# Refining a minibinder against a bacterial four-helix bundle

The target was a bacterial four-helix bundle protein, or possibly a single domain of one. The site was a largely helical surface on which leucines and tyrosines lay among polar and charged side chains.

Target sequence: MEIVRIVYHLTKNWPREEMYGLTAQIRRAAVSIPANLAEGVGRGGPGEIGRFAQIALGSLYELDTLLYLGVELKYVPQTEVMPVRDRLTTLAKRISSFIRYQEDRK

The binder was a helical miniprotein of 93 residues.

Starting sequence: GPSPDRRELYRVFRAFRRLRSARAIIRFLARELRRTRSPLARLFLYHQVRLRGKDPEFRREFVAELRRTGAPPEEVREIMREVEEVIRRARRR

Modelled complex:
Amino acid sequence: MEIVRIVYHLTKNWPREEMYGLTAQIRRAAVSIPANLAEGVGRGGPGEIGRFAQIALGSLYELDTLLYLGVELKYVPQTEVMPVRDRLTTLAKRISSFIRYQEDRK
Amino acid sequence: GPSPDRRELYRVFRAFRRLRSARAIIRFLARELRRTRSPLARLFLYHQVRLRGKDPEFRREFVAELRRTGAPPEEVREIMREVEEVIRRARRR
């Protein structure tokens, strides 16, 4: 299941006061990961691909942190968040390896 | 409107999003952790340090930046202890 779909589902019933706060920010972070990876591929070249991969990794860290805050605020149970965070850990390793690969090609 | 804690979190978050380099991120995280008293903002910052600090070079540079801002060794230890505790709390919930 796509990370974006999962994040929208997990945040669906967060308090309405978060609609323009944490909910908006977490969903934006989720969307930014694939958007920046796709942008890097579209521009081509190791420099651009690596740069956008680094931006995607930053968005991934932001998403993970916002999920952590959602659990701390009791908006979502940890049991529902853990599978997503496990997927984020795997994705972060893949993005990091890809960035190193692009740096080696410079 | 949003509580002062939430307003500070959003201020920190907005500033953080504009940073474009590892060095800028390190300086921001170190400076804000010493400045802000907002519990939510501090949790956000601790968690960012934890995730990025899996890279030993990042962790080393972050500690160096804390010291450069004048943080005494006790404060550095406290910050790093809180960084480690963030993951354990999330897993227990």
């Amino acid at each position: 299941m796509e990370i974006v779909r999962i994040v929208y589902h997990l945040t669906k019933n967060w308090p309405r006061e978060e609609m323009y706060g944490l909910t908006a920010q977490i969903r934006r972070a989720a969307v930014s990961i694939p958007a920046n990876l796709a942008e890097g591929v579209g521009r081509g070249g190791p420099g651009e691909i690596g740069r956008f991969a680094q931006i995607a990794l930053g968005s991934l860290y932001e998403l993970d942190t916002l999920l952590y805050l959602g659990v701390e605020l009791k908006y979502v149970p940890q049991t529902e968040v853990m599978p997503v965070r496990d997927r984020l850990t795997t994705l972060a390793k893949r993005i990091s390896s890809f960035i190193r690969y692009q740096e080696d090609r410079k | 409107g949003p509580s002062p804690d939430r307003r500070e979190l959003y201020r920190v978050f907005r500033a953080f999003r504009r940073l474009r380099s590892a060095r800028a991120i390190i300086r921001f995280l170190a400076r804000e952790l010493r400045r802000t008293r907002s519990p939510l903002a501090r949790l956000f910052l601790y968690h960012q340090v934890r995730l990025r600090g899996k890279d030993p070079e990042f962790r080393r540079e972050f500690v160096a930046e804390l010291r450069r801002t004048g943080a005494p060794p006790e404060e550095v230890r406290e910050i790093m202890r809180e960084v480690e505790e963030v993951i354990r709390r999330a897993r227990r919930r």

All structures and binding outcomes here were computed, and none was measured. In the starting model, binder helix 1 ran past target E18, L22, Q25 and R28. Binder helix 3 lay along target Y61, D64, T65, Y68 and L69, while helix 5 and the tail reached target Y68 and Q78. Each round made one swap in the baseline, the best design up to that point.

## Helices 2 and 5

In round 1, L29I in binder helix 2 was predicted to favor binding. Neither leucine nor isoleucine kept up contact with the target, and a hydrogen bond from the backbone of binder A90 to target Q78 disappeared, so the contacts did not explain the gain. Isoleucine branches closer to the backbone and may have altered the binder's internal packing. L29I became part of the baseline.

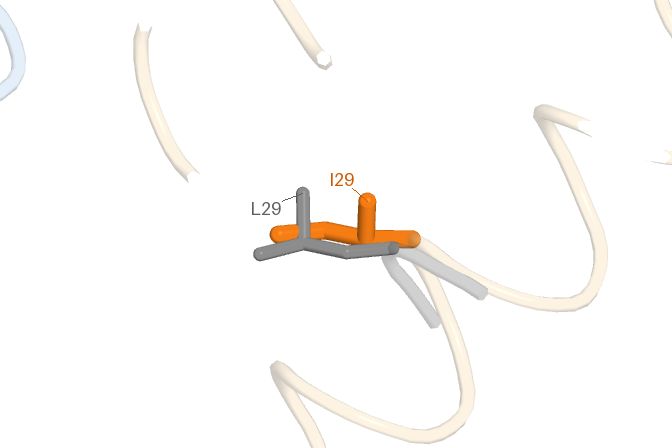
L29I, with no target residue near enough to draw; close-ups show the old side chain in gray, the new one in orange and target residues in blue. In every panel, a dashed line is a polar contact in that particular model; the description keeps to bonds found in a majority of the models.

Carrying A90R in round 2, the binder was expected to hold the target about as well as the baseline. The alanine in helix 5 had rested against target Y68. Arginine gave up that contact, while its backbone hydrogen-bonded to target Q78, an interaction that needs no particular side chain. The swap was not kept.

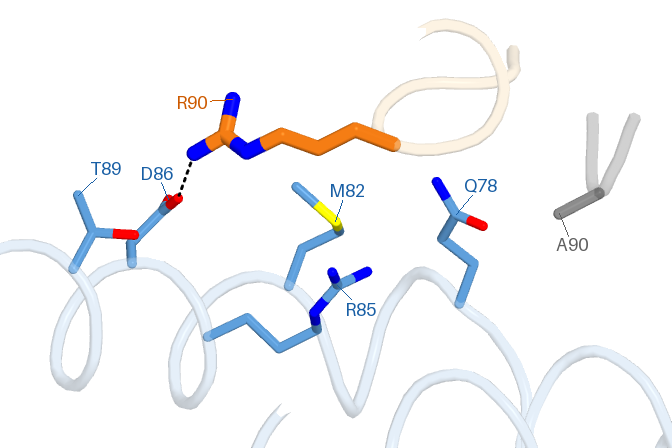
A90R near target Q78, M82 and R85, with the old binder overlaid on the new pose.

## Helix 1 near target E18

The predicted effect of Y10L in round 3 was negative. Binder Y10 had lain against target G21 and L22 and hydrogen-bonded to E18. Leucine preserved the packing but had no hydroxyl for the bond, and binder V86 also lost touch with target Y68. The position seemed to want more than a nonpolar filler, perhaps the ring's reach or its polar tip. Tyrosine stayed.

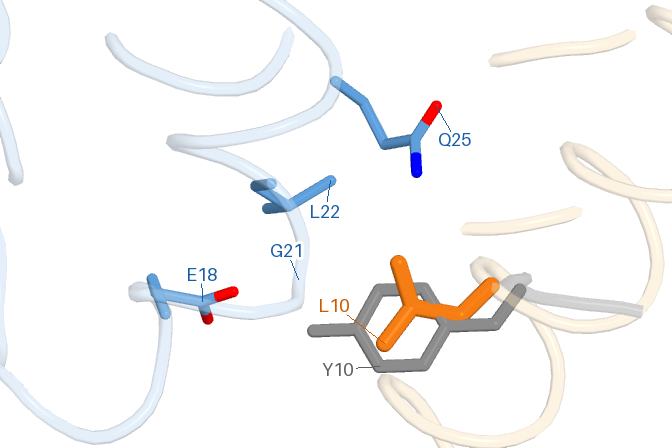
Y10L beside target E18, G21, L22 and Q25.

## Helix 3 around target Y61

In round 4, the prediction for Q48R came to two words: far worse. Binder Q48 had hydrogen-bonded to target T65 and the backbone of Y61, but with arginine the complex could not be modelled reliably. A glutamine amide both donates and accepts hydrogen bonds, whereas arginine is longer, charged and only donates, so it probably could not fill the same niche. The swap was dropped.

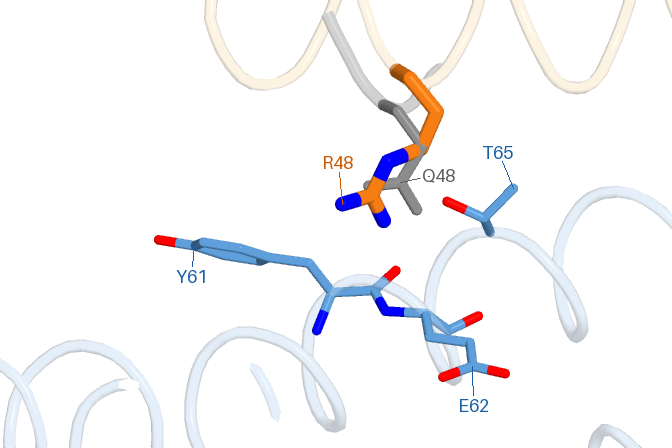
Q48R with target Y61, E62 and T65.

L51Q, in round 5, strongly disfavored binding in the model. Binder L51 had sat against target Y61 and D64, and the glutamine variant had no dependable placement on the target. A polar amide was plausibly a poor substitute for a nonpolar side chain covering a tyrosine ring. Leucine remained.

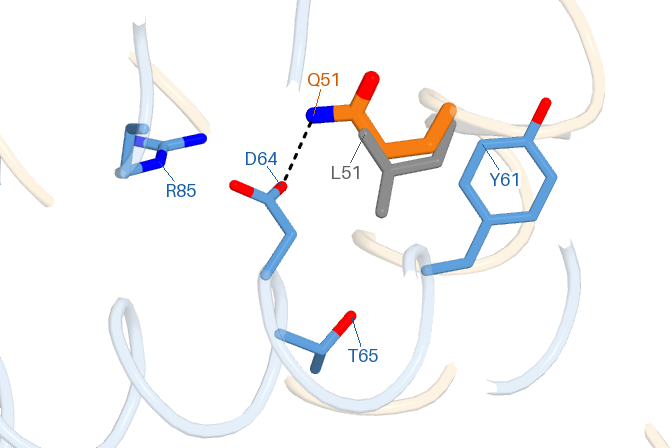
L51Q among target Y61, D64, T65 and R85.

With R52S in round 6, the design was predicted to be a much weaker binder than the baseline. Binder R52 had leaned on target Y61, and with serine the binding arrangement became too uncertain to read. Arginine can lay its long chain and flat, charged tip along an aromatic ring, which serine is probably too short to do. The baseline kept R52.

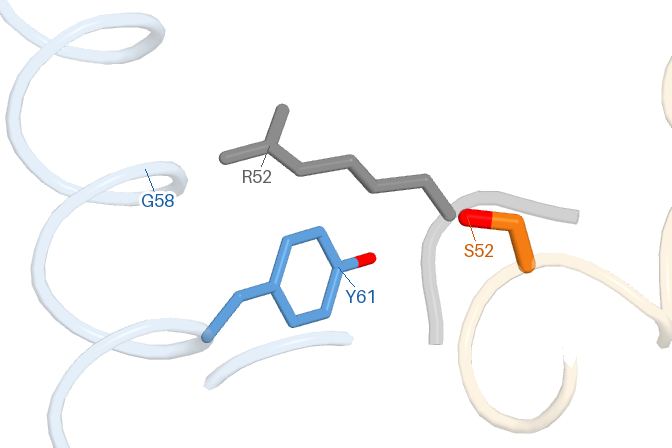
R52S near target G58 and Y61.

## The tail and helix 5

In round 7, the computed effect of R93H was neutral. The binder's terminal arginine had formed a salt bridge with target E72, whereas histidine settled against target V71 and Q78. Binder R89 now touched target E72, and the backbone of binder A90 regained its bond to Q78. These new contacts may have offset the lost bridge, or the tail may have mattered little. The swap was not adopted.

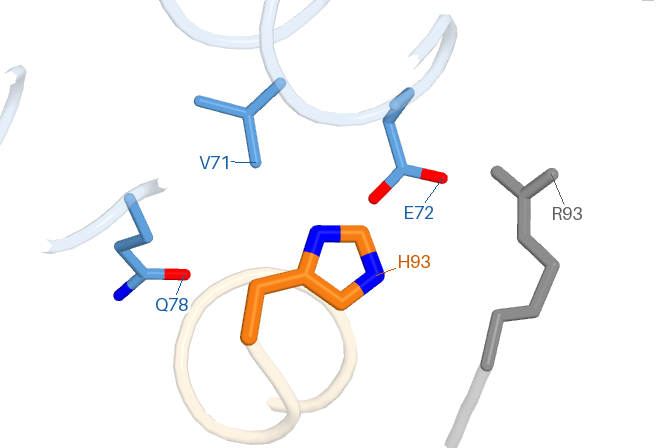
R93H with target V71, E72 and Q78, the old binder overlaid on the new pose.

A90K, in round 8, could be summed up as neutral in the prediction. Lysine preserved alanine's contact with target Y68 and reached target R85 too, though that brought positive charges together. Taken with A90R, this suggested that the position tolerated long basic side chains without profiting from them. Alanine stayed.

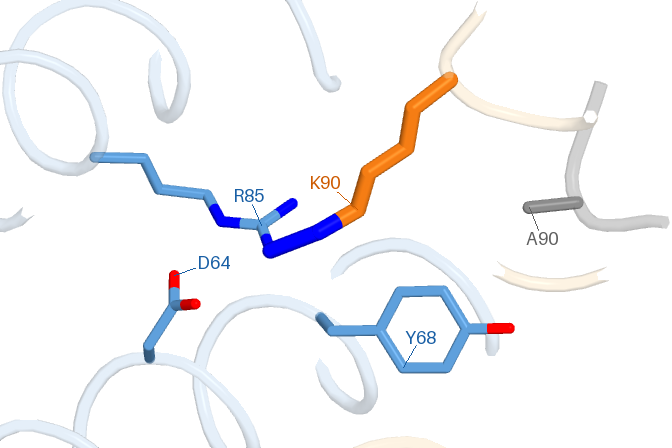
A90K near target D64, Y68 and R85, with the old binder overlaid on the new pose.

## The surface around target T65 and L69

In round 9, L9I in binder helix 1 had no appreciable influence on predicted binding. Leucine had nestled against target L69, which isoleucine only grazed. Loosening that contact apparently cost little, at least with a nonpolar replacement of the same size. The baseline was unchanged.

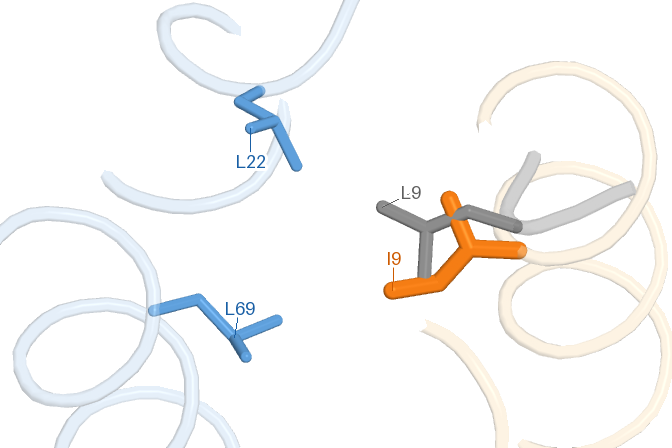
L9I beside target L22 and L69.

Carrying H47L in round 10, the design was expected to bind more weakly than the baseline. Binder H47 had fitted against target D64, T65 and Y68, hydrogen-bonding to T65 and R85. Leucine retained only the packing with T65 and Y68. Elsewhere, binder L43 gained contact with target L69, while binder V86 left target Y68. Histidine probably suited this partly polar patch because its ring can both pack and hydrogen-bond, and it was retained.

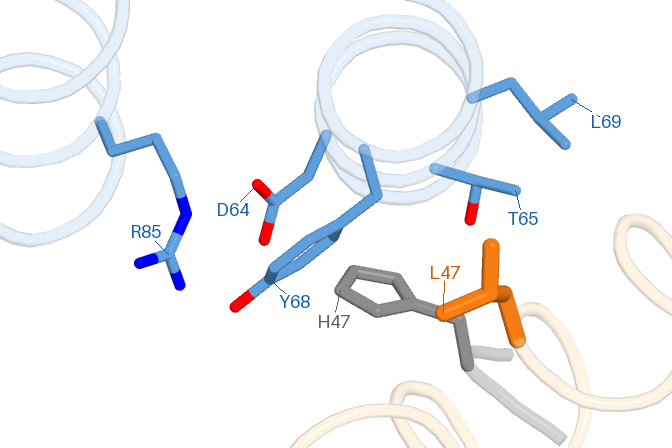
H47L among target D64, T65, Y68, L69 and R85.

The modelled effect of L43I in round 11 was negative. Binder L43 had touched target Y68, and isoleucine touched both Y68 and L69, so the contacts did not account for the loss. Isoleucine's branching may have sat less comfortably in helix 3. An added contact was no guarantee of a better design, and leucine stayed.

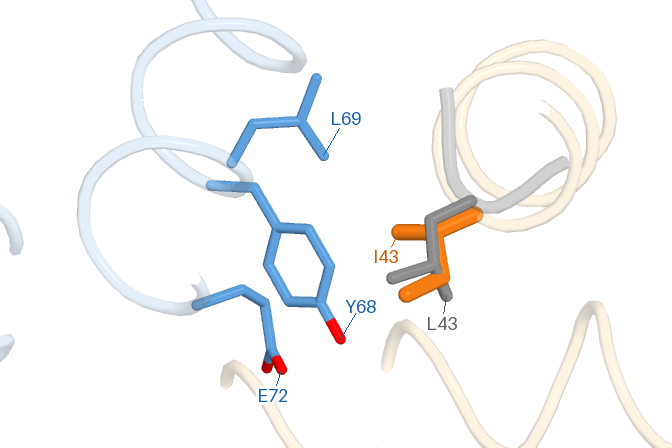
L43I with target Y68, L69 and E72.

## Helix 3 between target Y61 and D64

In a word, the forecast for L51N in round 12 was worse. Asparagine still met target Y61 but replaced leucine's packing against D64 with a hydrogen bond, and the backbone of binder A90 bonded to target Q78. Both amides tried at position 51 thus fell short of leucine, suggesting that nonpolar cover mattered more here than a new hydrogen bond. Why glutamine had fared worse than asparagine was unclear. L51 was kept.

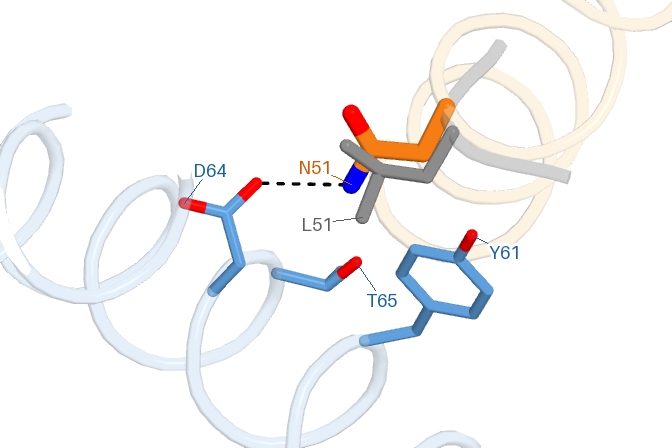
L51N beside target Y61, D64 and T65.

## Helix 1 and its adjoining loop

In round 13, F13M was predicted to favor binding strongly. Binder F13 had rested on target Q25 and L66, and methionine held both while also reaching E62. Its flexible, unbranched chain may have followed this surface better than a rigid ring.

The interface shifted elsewhere too. Binder R20 met target I55 and binder L43 met target L69, while binder F44 left L69. Binder Y10 lost its hydrogen bond to target E18, a sign that this particular bond was not essential. F13M joined L29I in the baseline.

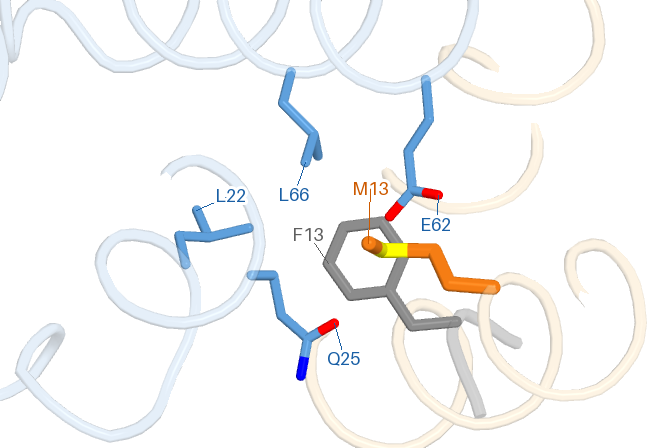
F13M among target L22, Q25, E62 and L66.

With R20Q in round 14, the design was expected to bind much as the baseline did. The arginine, in a binder loop, had lain against target I55, whereas glutamine merely brushed target Q54. The newly acquired I55 contact therefore seemed unlikely to explain much of the gain from F13M. The swap was set aside.

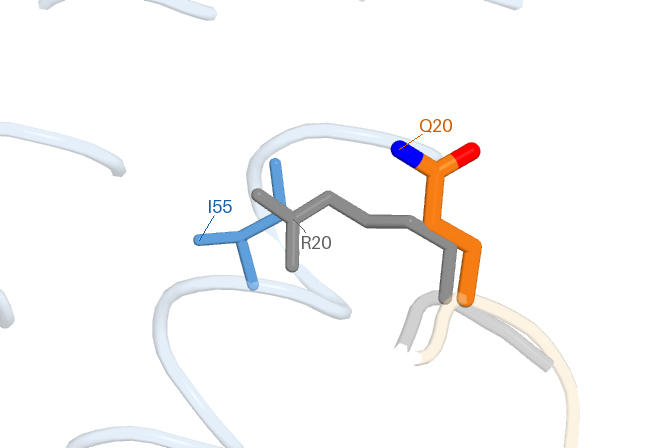
R20Q near target I55.

## Near target R85 and R28

The predicted effect of R50Y in round 15 was positive. Binder R50, in helix 3, had placed its positive charge close to target R85. Tyrosine was uncharged and made only glancing contact with R85, so relief of repulsion was a likelier explanation than new packing. A salt bridge also appeared between binder R89 and target E72 and may have contributed. R50Y was carried forward.

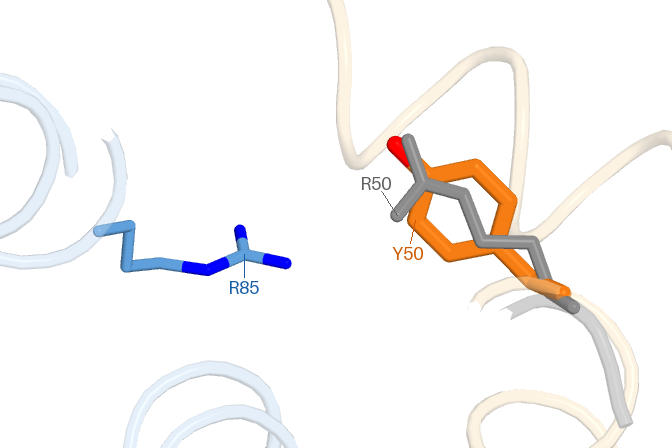
R50Y beside target R85.

For R17E in round 16, the model's one-word verdict was worse. Binder R17 had hydrogen-bonded to target Q25, formed a salt bridge with E62 and lain against R28 despite their shared charge. Glutamate made a salt bridge with R28, but lost the Q25 bond and faced E62 with a like charge. Reversing the charge apparently exchanged one repulsion for another while sacrificing useful contacts, so arginine stayed.

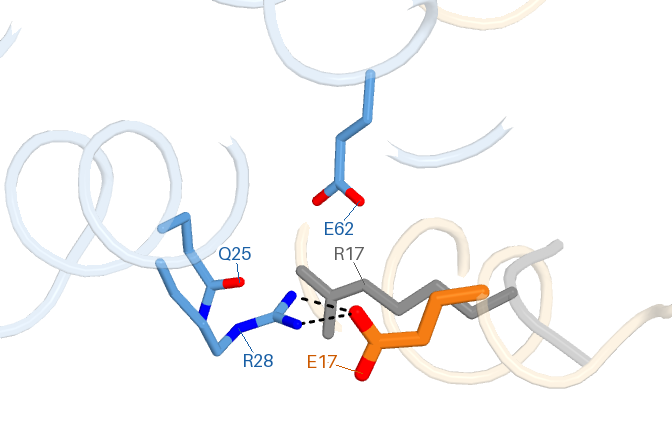
R17E among target Q25, R28 and E62.

## The assembled interface

The best design overall combined L29I, F13M and R50Y. It was predicted to bind far better than the starting design, and its interface was modelled with confidence.

Final sequence: GPSPDRRELYRVMRAFRRLRSARAIIRFIARELRRTRSPLARLFLYHQVYLRGKDPEFRREFVAELRRTGAPPEEVREIMREVEEVIRRARRR

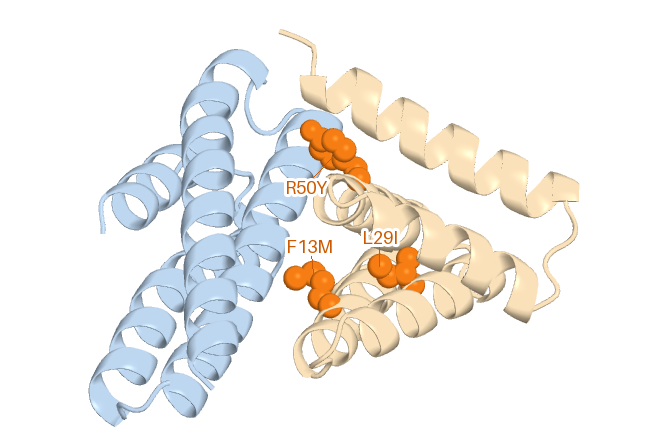
The whole final complex, with the target in pale blue, the binder in pale orange and the side chains that differ from the start as orange spheres.

## What this target wants from a binder

The predictions favored a closely fitted helix 3 around target Y61 and T65. That meant a hydrogen-bonding glutamine at binder position 48, a nonpolar leucine at 51 and a long arginine at 52, with histidine at 47 bonding to target T65 and R85. They also preferred leucine to isoleucine at binder position 43, and uncharged tyrosine to arginine at 50, beside target R85.

On binder helix 1, they favored flexible methionine at 13 against target Q25, E62 and L66, tyrosine at 10 over target G21 and L22, and arginine at 17 facing target Q25 and E62. Away from the interface, isoleucine was preferred at 29. Binder positions 9, 20, 90 and 93 were indifferent to the swaps tried.

The changes predicted to cost most were arginine at binder position 48, glutamine at 51 and serine at 52. The predictions also argued against asparagine at 51, leucine in place of the polar rings at 10 and 47, and a charge at 17 that pairs with target R28 while opposing E62.